# An antibody against a tryptophan-bearing site on an MmcQ/YjbR protein

A tryptophan on a loop was the landmark of this site, offering a broad ring to pack against and a backbone open to hydrogen bonding. It belonged to an MmcQ/YjbR family DNA-binding protein from Maricaulaceae, and the binder was an antibody Fv. Every structure and binding effect here was predicted by computation, with no experimental measurement.

Target sequence: MHKDLPELIAYALTLPEASEHHPWGDIAIKVGGKKTFVFMSGGRSGTGCAITAKLPESGQAVLSVHEFASPAGYGLGKSGWVYACFEEGEDAPVELLKGWIDESWRAIAPKALVKAFSAGVQPR

Starting antibody: VH: EVQLVQSGAEVKKPGASVKVSCKASGYTFTNYIISWVRQAPGQRLEWMGYINWRSGNTKYNEKFTGRVTITRDTSASTAYMELSSLRSEDTAVYYCARSPPPFFPPEDDDVIYWGQGTLVTVSS VL: DIQMTQSPSSLSASVGDRVTITCRASQDDLDLINWYQQKPGKAPKLLLYYADSLQSGVPSRFSGSGSGTDYTLTISSLQPEDFATYFCQQDDLEQWTFGGGTKVEIK

Folding the sequences together gives this model.
């Protein structure tokens, strides 16, 4: 597992109603047990730090500014999903990627849950 | 060209096992998911399970509870599906299918490809 | 339990007609809905992936739409080679679930 993946997984799991799932042995974090808001894996090499998140607000800027970012495959790029991968030996920009995780969770979680979290109420 | 070539038709008696092979060519056989699907006469397609080629991680449809095993031989670029304790209702065409791992950036061959199918007939 | 409800189960149409086929997923996640064409004795042929992305080599008369739980395959002007059975399929990242199919027959 790439050295930065555990921190990103742990961060995603701090968000309200987040749970960890393992499609194909990779990592999907879902909100409410149903809706995936971030996907993480070792990338094509199996040893990298790959992350895919839905970025309706920042995605266009991210894609224009960062060479490491691409529209997600499997048609998801049309829906605002963005992919990045950092290989073994590269440092992932963990603070930036936590921002991706936050934006994706806000885009996908039920609006009532997002509103409650933004107001400082922790619905658990 | 991406090709999935399956082993030939088989006739089996109830209680026997069958092992269908799916040999892949025309791509790097690493990060793809190999699914097995069957279609009984006049019925809808039915997913049986998958193998993640790189990790070897498998998942099976619970309908087949302990009867299906999916494996791969990396040196032969071949996936296998074995179904045991055969019943007459297992008579079907069995397909392998290769899908890209979701979320990776698009590549020209990042689509789902199907094998030609293998007819398995279970009769006394 | 994930199910795909596909309608209609069959339809009759003439060459040149606009044909619409619908699928409803019992559960929504990522809009990972694929559409297939299948002719007797043949493997499924992928037409569309991720609801509306057209597979390479598939004619532009095929299109897809929808999100959430409701998805549509449209053939804008039916051609003789389009008489076949059409299936939707959901990929929920854990398993595949197929619709029951729609047989498109010549009127």
């Amino acid at each position: 597992m790439h050295k930065d993946l555990p921190e990103l997984i742990a961060y995603a799991l701090t968000l309200p109603e987040a749970s960890e799932h393992h499609p194909w042995g990779d990592i999907a974090i879902k909100v409410g047990g149903k809706k995936t808001f971030v996907f993480m894996s070792g990338g094509r090499s199996g040893t990298g730090c790959a992350i895919t998140a839905k970025l309706p607000e920042s995605g266009q800027a991210v894609l224009s500014v960062h060479e490491f970012a691409s529209p997600a495959g499997y048609g998801l790029g049309k829906s605002g999903w963005v992919y990045a991968c950092f290989e073994e030996g590269e440092d992932a920009p963990v603070e930036l990627l936590k921002g991706w995780i936050d934006e994706s969770w806000r885009a996908i979680a039920p609006k009532a849950l997002v509103k409650a979290f933004s107001a400082g109420v922790q619905p658990r | 060209e991406v090709q999935l070539v399956q082993s030939g038709a088989e006739v089996k008696k109830p209680g026997a096992s069958v092992k269908v092979s799916c040999k892949a060519s025309g791509y790097t056989f690493t990060n793809y998911i190999i699914s097995w699907v069957r279609q009984a006469p006049g019925q809808r397609l039915e997913w049986m399970g998958y193998i993640n080629w790189r990790s070897g991680n498998t998942k099976y449809n619970e309908k087949f509870t302990g009867r299906v095993t999916i494996t791969r031989d990396t040196s032969a670029s071949t996936a296998y599906m074995e179904l045991s304790s055969l019943r007459s209702e297992d008579t079907a065409v069995y397909y392998c299918a290769r899908s890209p791992p979701p979320f990776f950036p698009p590549e020209d061959d990042d689509v789902i490809y199907w094998g030609q199918g293998t007819l398995v007939t279970v009769s006394s | 339990d994930i199910q795909m409800t596909q309608s209609p189960s069959s339809l009759s149409a003439s060459v040149g007609d606009r044909v619409t086929i619908t699928c409803r997923a019992s559960q929504d996640d990522l809009d990972l809905i694929n559409w297939y064409q299948q002719k007797p004795g043949k493997a499924p042929k992928l037409l569309l992936y991720y609801a509306d992305s057209l597979q390479s080599g598939v004619p532009s008369r095929f299109s897809g739409s929808g999100s959430g739980t409701d998805y549509t395959l449209t053939i804008s002007s039916l051609q003789p080679e389009d008489f076949a059975t059409y299936f939707c399929q959901q990929d929920d990242l854990e398993q595949w679930t197929f619709g029951g199919g729609t047989k498109v027959e010549i009127k």

Numbering runs sequentially along each chain. Antibody residues are labelled heavy-chain or light-chain, and unlabelled residues belong to the target.

At the start, the heavy-chain loops surrounded that tryptophan, Trp24. CDR-H3 also reached Phe39, Arg44 and the loop bearing Gly73 and Tyr74, while the light chain met Tyr74 and several lysines. Each round was compared with the parent sequence, the best design up to that point.

## Around Trp24 and Phe39

Round 1 made the heavy-chain replacement N57Y, where the asparagine had rested against Gly25. It was predicted to improve binding and entered the parent sequence. The tyrosine covered both Gly25 and Trp24, probably because its ring offered a wider nonpolar face than the small amide.

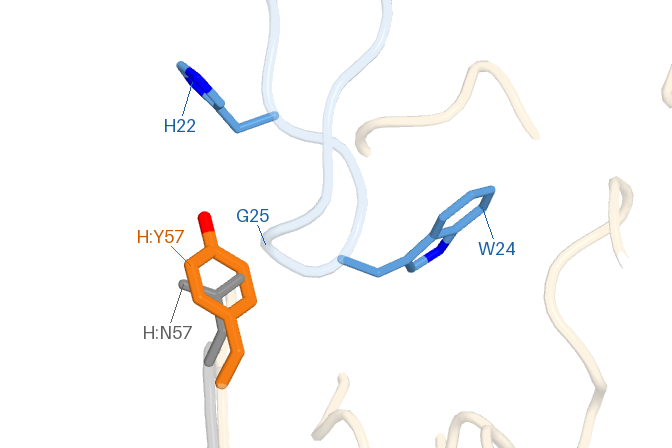
Heavy-chain N57Y near His22, Trp24 and Gly25, with the old side chain gray, the new one orange and target residues blue. Here and below, any dashes link polar atoms that lie close in one sampled model; a bond that most other predictions lack is treated as absent in the text.

Round 2 paired heavy-chain N52L with light-chain D28E. The asparagine had hydrogen-bonded to the Trp24 backbone, and the aspartate had formed a salt bridge with Lys35. The predicted effect was strongly negative, and the pair was dropped. Leucine lay against Trp24 but had no side-chain donor, while glutamate only grazed Lys35. Either lost polar contact could have contributed.

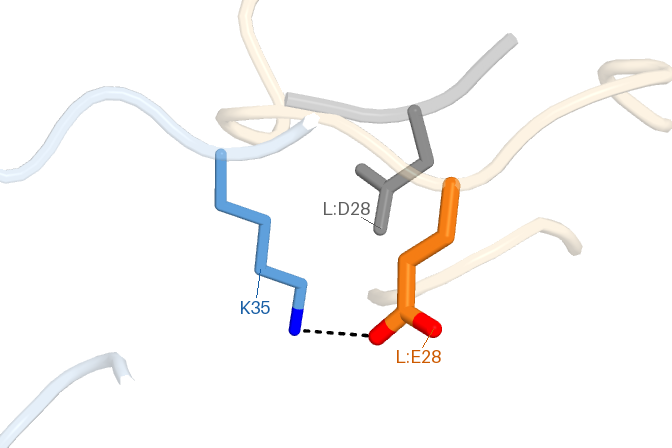
Light-chain D28E beside Lys35.

Round 3 tried heavy-chain N52K, again at the Trp24 backbone bond, with heavy-chain P100I, where proline had touched Tyr74. This variant was expected to be a weaker binder and was set aside. Yet lysine kept the bond and added a salt bridge to Asp26, and isoleucine still met Tyr74. The contacts did not explain the loss.

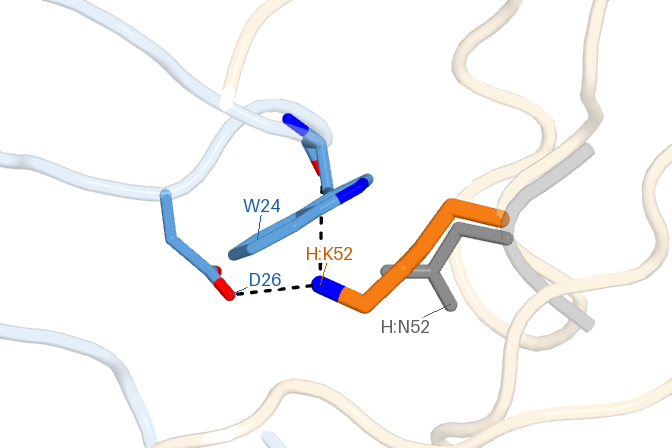
Heavy-chain N52K with Trp24 and Asp26.

Round 4 combined heavy-chain F103L and light-chain L93I. The phenylalanine had contacted Trp24, Phe39 and Thr52, and the leucine Pro23, Trp24 and Phe39. Together they were computed to be unfavorable, and neither was kept. Both new side chains reached Phe39 but left Trp24, and the heavy-chain one also left Thr52, suggesting a poorer fit to this largely nonpolar surface.

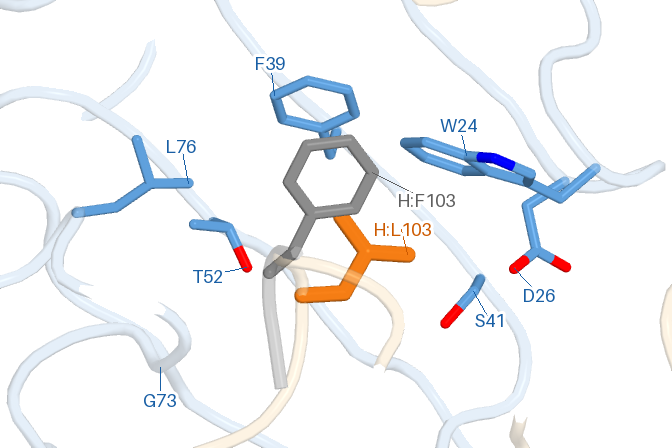
Heavy-chain F103L among Trp24, Phe39, Thr52 and neighboring target residues.

Round 5 changed only light-chain L30G, at a leucine lying against Phe39 and Trp81. It was predicted to impair binding severely and was rejected. Glycine made no lasting contact, and neighboring light-chain Asp29 lost its packing on Lys35 and its hydrogen bonds to Thr36. The leucine probably both covered the aromatic rings and steadied its own loop.

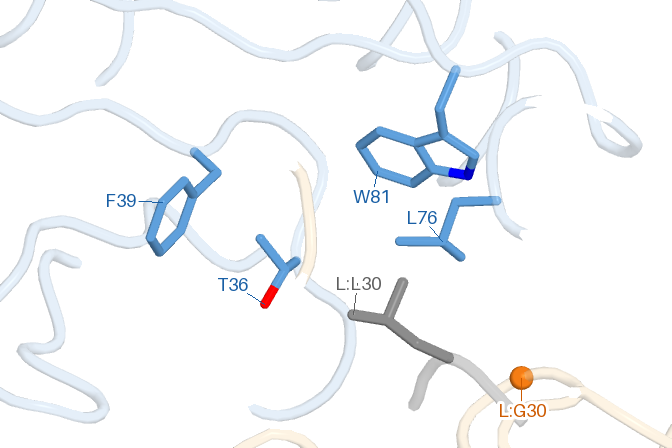
Light-chain L30G with Thr36, Phe39, Leu76 and Trp81.

In round 6, heavy-chain I33L altered a residue packed against Trp24. The predicted effect was negative, so isoleucine stayed. Leucine still touched the tryptophan, but light-chain Asp29 lost its bonds to Thr36. Different branching may have shifted how the antibody sat, though the local contacts offered no clear cause.

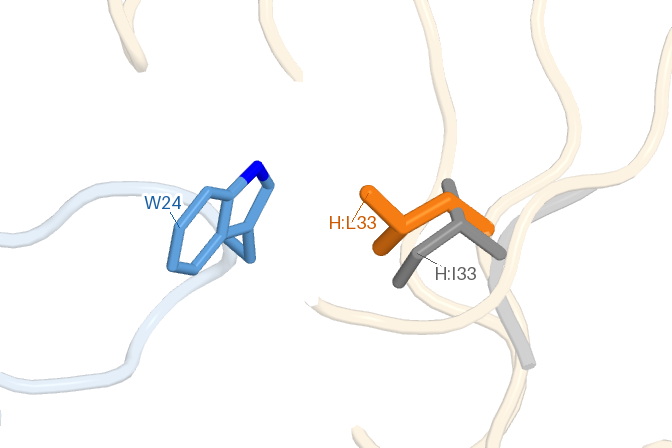
Heavy-chain I33L against Trp24.

## The Tyr74 loop and the edges of the site

Round 7 brought light-chain D28Y and Y50S. The aspartate had paired with Lys35, and the tyrosine had spanned Tyr74, Gly75 and Leu76. Predicted binding was essentially unchanged, and the parent sequence stood. The new tyrosine merely brushed Thr36 and serine retained only Gly75, but light-chain Asp91 gained a hydrogen bond to Tyr74, perhaps offsetting those losses.

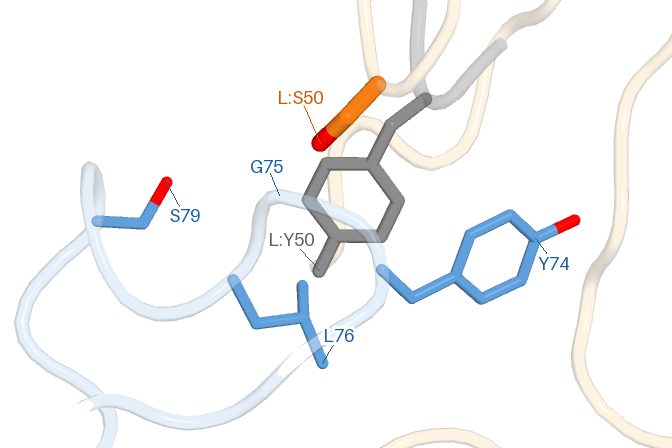
Light-chain Y50S beside Tyr74, Gly75, Leu76 and Ser79.

Round 8 made heavy-chain R54Q, S55P and Y57L, plus light-chain S53L. In that order, the old residues had touched Gly46, grazed Trp24, covered Trp24 and Gly25, and hydrogen-bonded to Lys78. The set was computed to be about neutral and was not adopted. The three heavy-chain positions largely withdrew, while the light-chain leucine leaned on Lys78. New packing of heavy-chain Trp53 on Trp24 may have compensated.

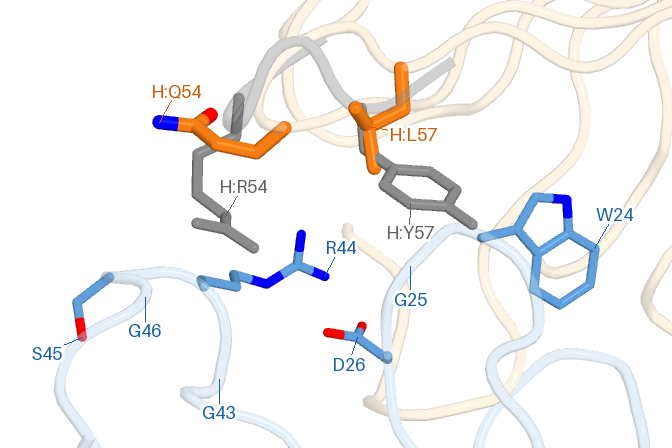
Heavy-chain R54Q and Y57L near Trp24, Gly25, Arg44 and Gly46.

## CDR-H3 and the surroundings of Trp24

Round 9 introduced heavy-chain Y50L, P100K, P101K and F103L. The tyrosine had packed on Trp24 and bonded to its backbone, the prolines had met Tyr74 and Trp24 respectively, and the phenylalanine had contacted Trp24, Phe39 and Thr52. Predicted binding hardly moved, so none was retained. The first two positions nearly lost contact, and the last gave up Thr52. However, heavy-chain Lys101 formed a salt bridge with Asp26, and light-chain Leu93 and Glu94 hydrogen-bonded to Trp24, plausibly restoring the balance.

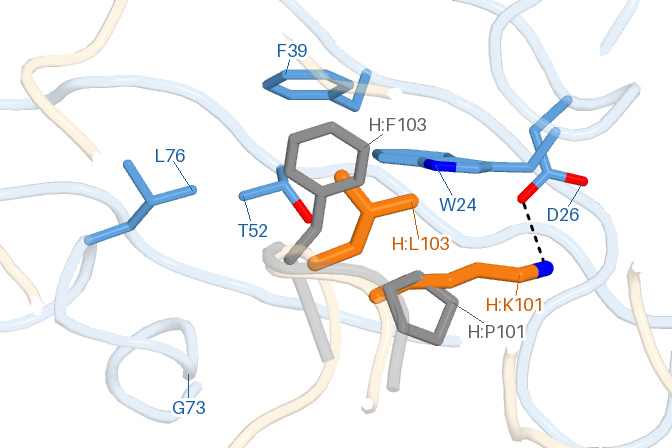
Heavy-chain F103L and P101K with Trp24, Asp26, Phe39 and Thr52.

Round 10 joined heavy-chain Y57S to light-chain L93R. The tyrosine had covered Trp24 and Gly25, and the leucine Pro23, Trp24 and Phe39. The result was expected to be a much weaker binder and was discarded. Serine scarcely reached Gly25, and arginine held only Phe39. Uncovering Trp24 at both positions while bringing a charge to a nonpolar patch was a likely cause, although the replacements could not be judged separately.

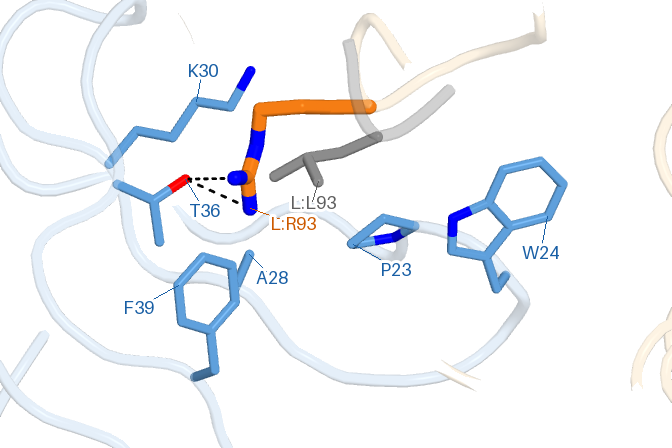
Light-chain L93R near Pro23, Trp24, Lys30 and Phe39.

Round 11 tested heavy-chain T58I, at a threonine with no persistent target contact. The predicted effect was neutral, and threonine remained. Isoleucine also stayed clear of the target, which presumably explained the indifference.

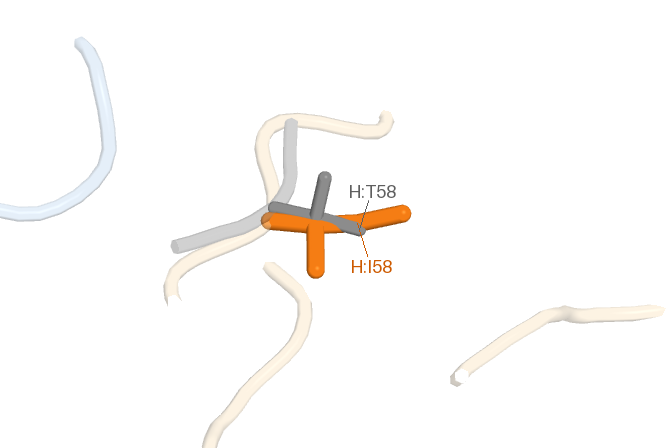
Heavy-chain T58I, with no target residue close enough to be drawn.

Round 12 isolated heavy-chain F103L, at the ring contacting Trp24, Phe39 and Thr52. Alone, it was predicted to impair binding and was not kept. Leucine held Trp24 and Phe39 and made a backbone hydrogen bond with Gly73, but missed Thr52. It probably fitted this surface less well than phenylalanine, a cost that the other replacements in round 9 may have masked.

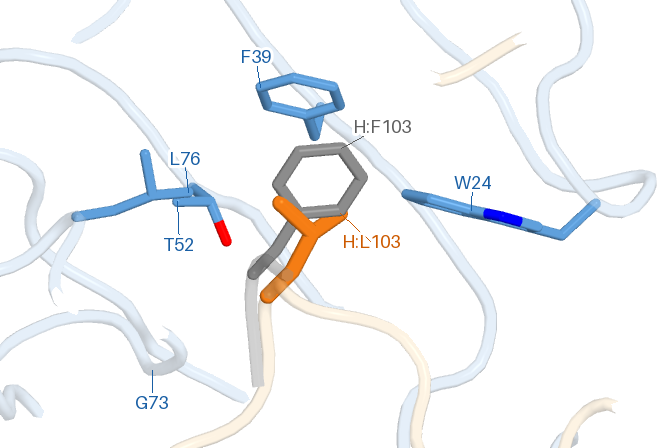
Heavy-chain F103L with Trp24, Phe39, Thr52, Gly73 and Leu76.

## Between Arg44 and Lys78

Round 13 paired heavy-chain P106A with light-chain L32F. The proline had only skimmed Gly73 and Tyr74, and the leucine had no stable contact in this parent sequence. The pair was computed to be favorable, and both were carried forward. Alanine made a backbone hydrogen bond with Pro71, and phenylalanine settled against Tyr74 and Leu76. Freeing a backbone NH, which proline lacks, and extending a ring toward the target could each have helped.

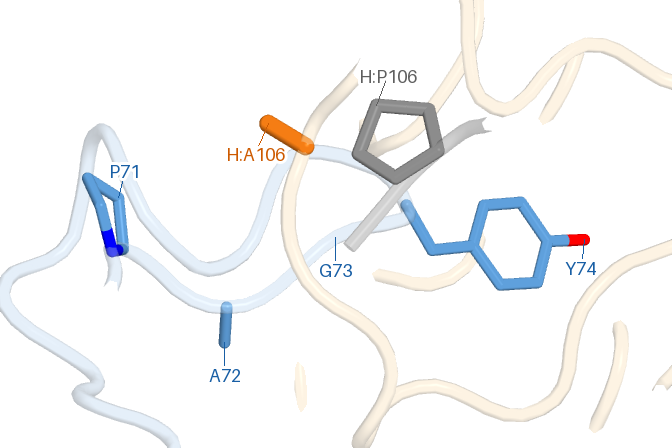
Heavy-chain P106A beside Pro71, Ala72, Gly73 and Tyr74.

Round 14 made heavy-chain N31D, R54G and A106S, with light-chain F32I. The asparagine had touched Arg44, the arginine had bonded to the Arg44 and Ser45 backbone, the alanine had bonded to Pro71, and the phenylalanine had met Tyr74 and Leu76. The predicted effect was negative, and the set was dropped. Aspartate gained a salt bridge to Arg44, but glycine lost contact, serine gave up Pro71 and isoleucine kept only Tyr74. The new charge pair apparently could not repay those losses.

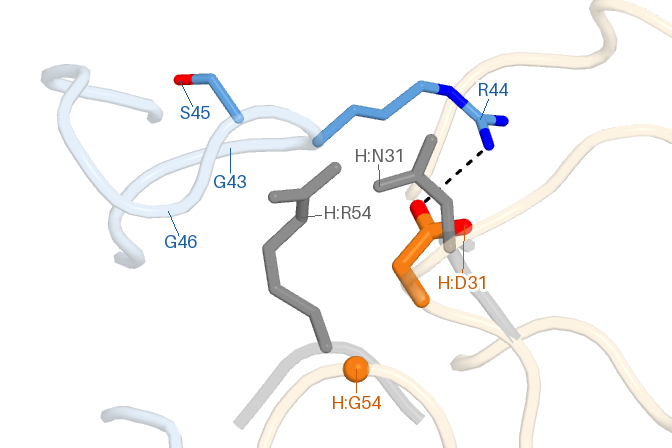
Heavy-chain R54G and N31D along Gly43, Arg44, Ser45 and Gly46.

Round 15 combined heavy-chain P101H, F103P and A106D with light-chain D31F. The proline had grazed Trp24, the phenylalanine by now lay on Asp26, Ser41 and Tyr83, the alanine had bonded to Pro71, and the aspartate had no regular partner. This design was expected to be a stronger binder and became the parent sequence.

Histidine packed on Trp24 and hydrogen-bonded to Asp26. The new proline met Phe39 and Thr52, with a backbone bond to Gly73, and the new aspartate bonded to the Tyr74 backbone. Light-chain Phe31 remained out of contact. A better-seated CDR-H3 was a plausible reason, but no single replacement could take the credit.

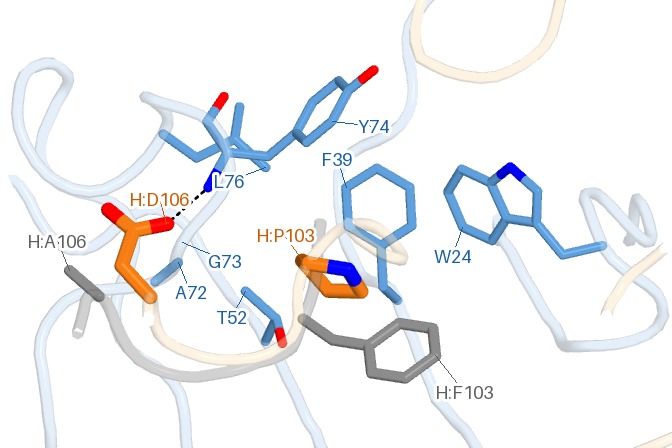
Heavy-chain F103P and A106D with Phe39, Thr52, Gly73 and Tyr74.

Round 16 tried heavy-chain S55L and F104S with light-chain S53D and E94D. The heavy-chain serine had brushed Trp24, while the phenylalanine had packed on Gly43, Arg44 and Tyr83 and made a backbone bond with Gly73. The light-chain serine had bonded to Lys78, and the glutamate had touched Pro23. The combination was computed to be highly unfavorable and was rejected. Leucine reached Gly25, and the aspartates paired with Lys78 and held Pro23 respectively. Heavy-chain Ser104, however, made only glancing contacts, so the missing ring was the likeliest cause.

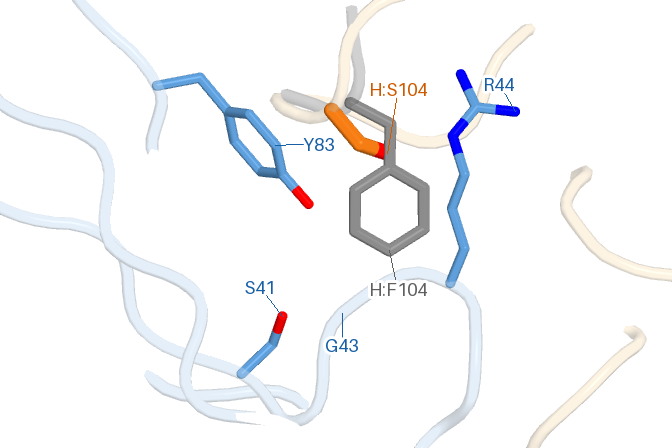
Heavy-chain F104S among Ser41, Gly43, Arg44 and Tyr83.

Round 17 made light-chain S53N, at the serine bonded to Lys78. Predicted binding stayed about the same, and serine was retained. Asparagine formed an equivalent hydrogen bond, suggesting that either small polar side chain would serve.

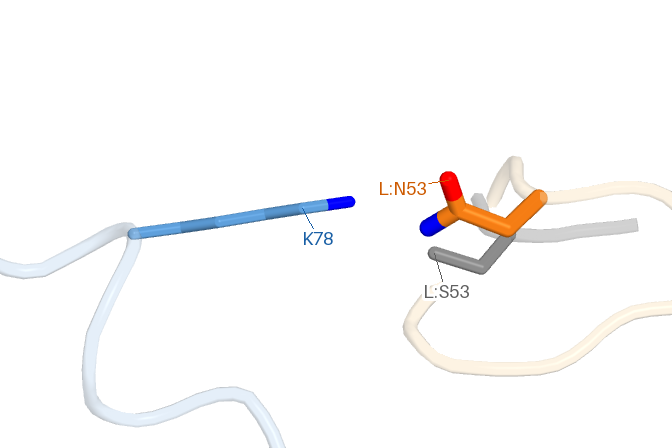
Light-chain S53N beside Lys78.

## The whole interface

The best design came from round 15. Relative to the start, it carried heavy-chain N57Y, P101H, F103P and P106D, and light-chain D31F and L32F. It was expected to be a much stronger binder, and its interface was modelled with confidence.

Final antibody: VH: EVQLVQSGAEVKKPGASVKVSCKASGYTFTNYIISWVRQAPGQRLEWMGYINWRSGYTKYNEKFTGRVTITRDTSASTAYMELSSLRSEDTAVYYCARSPHPPFPDEDDDVIYWGQGTLVTVSS VL: DIQMTQSPSSLSASVGDRVTITCRASQDDLFFINWYQQKPGKAPKLLLYYADSLQSGVPSRFSGSGSGTDYTLTISSLQPEDFATYFCQQDDLEQWTFGGGTKVEIK

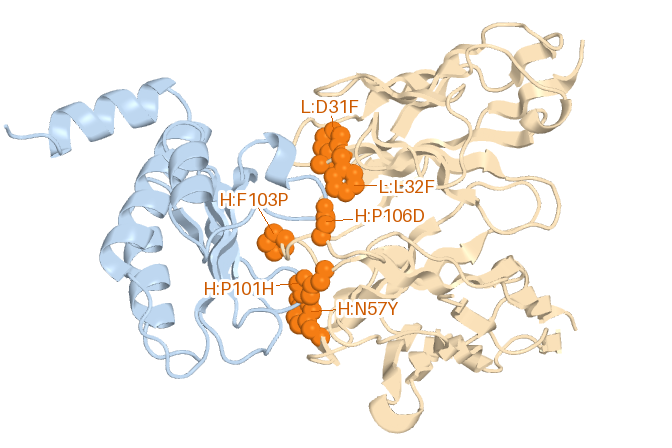
The final complex, with the target pale blue, the antibody pale orange and side chains that differ from the start as orange spheres.

The predictions favored enclosing Trp24 with heavy-chain Ile33, Tyr50, Tyr57 and His101 and light-chain Leu93, while heavy-chain Asn52 bonded to its backbone. Of the gains, only the tyrosine at heavy-chain 57 was demonstrated alone.

In CDR-H3, they favored heavy-chain Phe104 against Arg44 and Tyr83, and phenylalanine or, with accompanying changes, proline at heavy-chain 103 near Phe39. Heavy-chain Asp106 and light-chain Phe32 supplied polar and aromatic partners for Tyr74, although this evidence came from combined replacements.

The predictions argued against leucine at heavy-chain 33 or by itself at 103, and against glycine at light-chain 30, even though that position was not among the final contacts. Added salt bridges did not rescue variants that lost packing or backbone bonds. Overall, they favored close-fitting rings and nonpolar side chains on the target's aromatic residues, backed by hydrogen bonds to its loop backbones.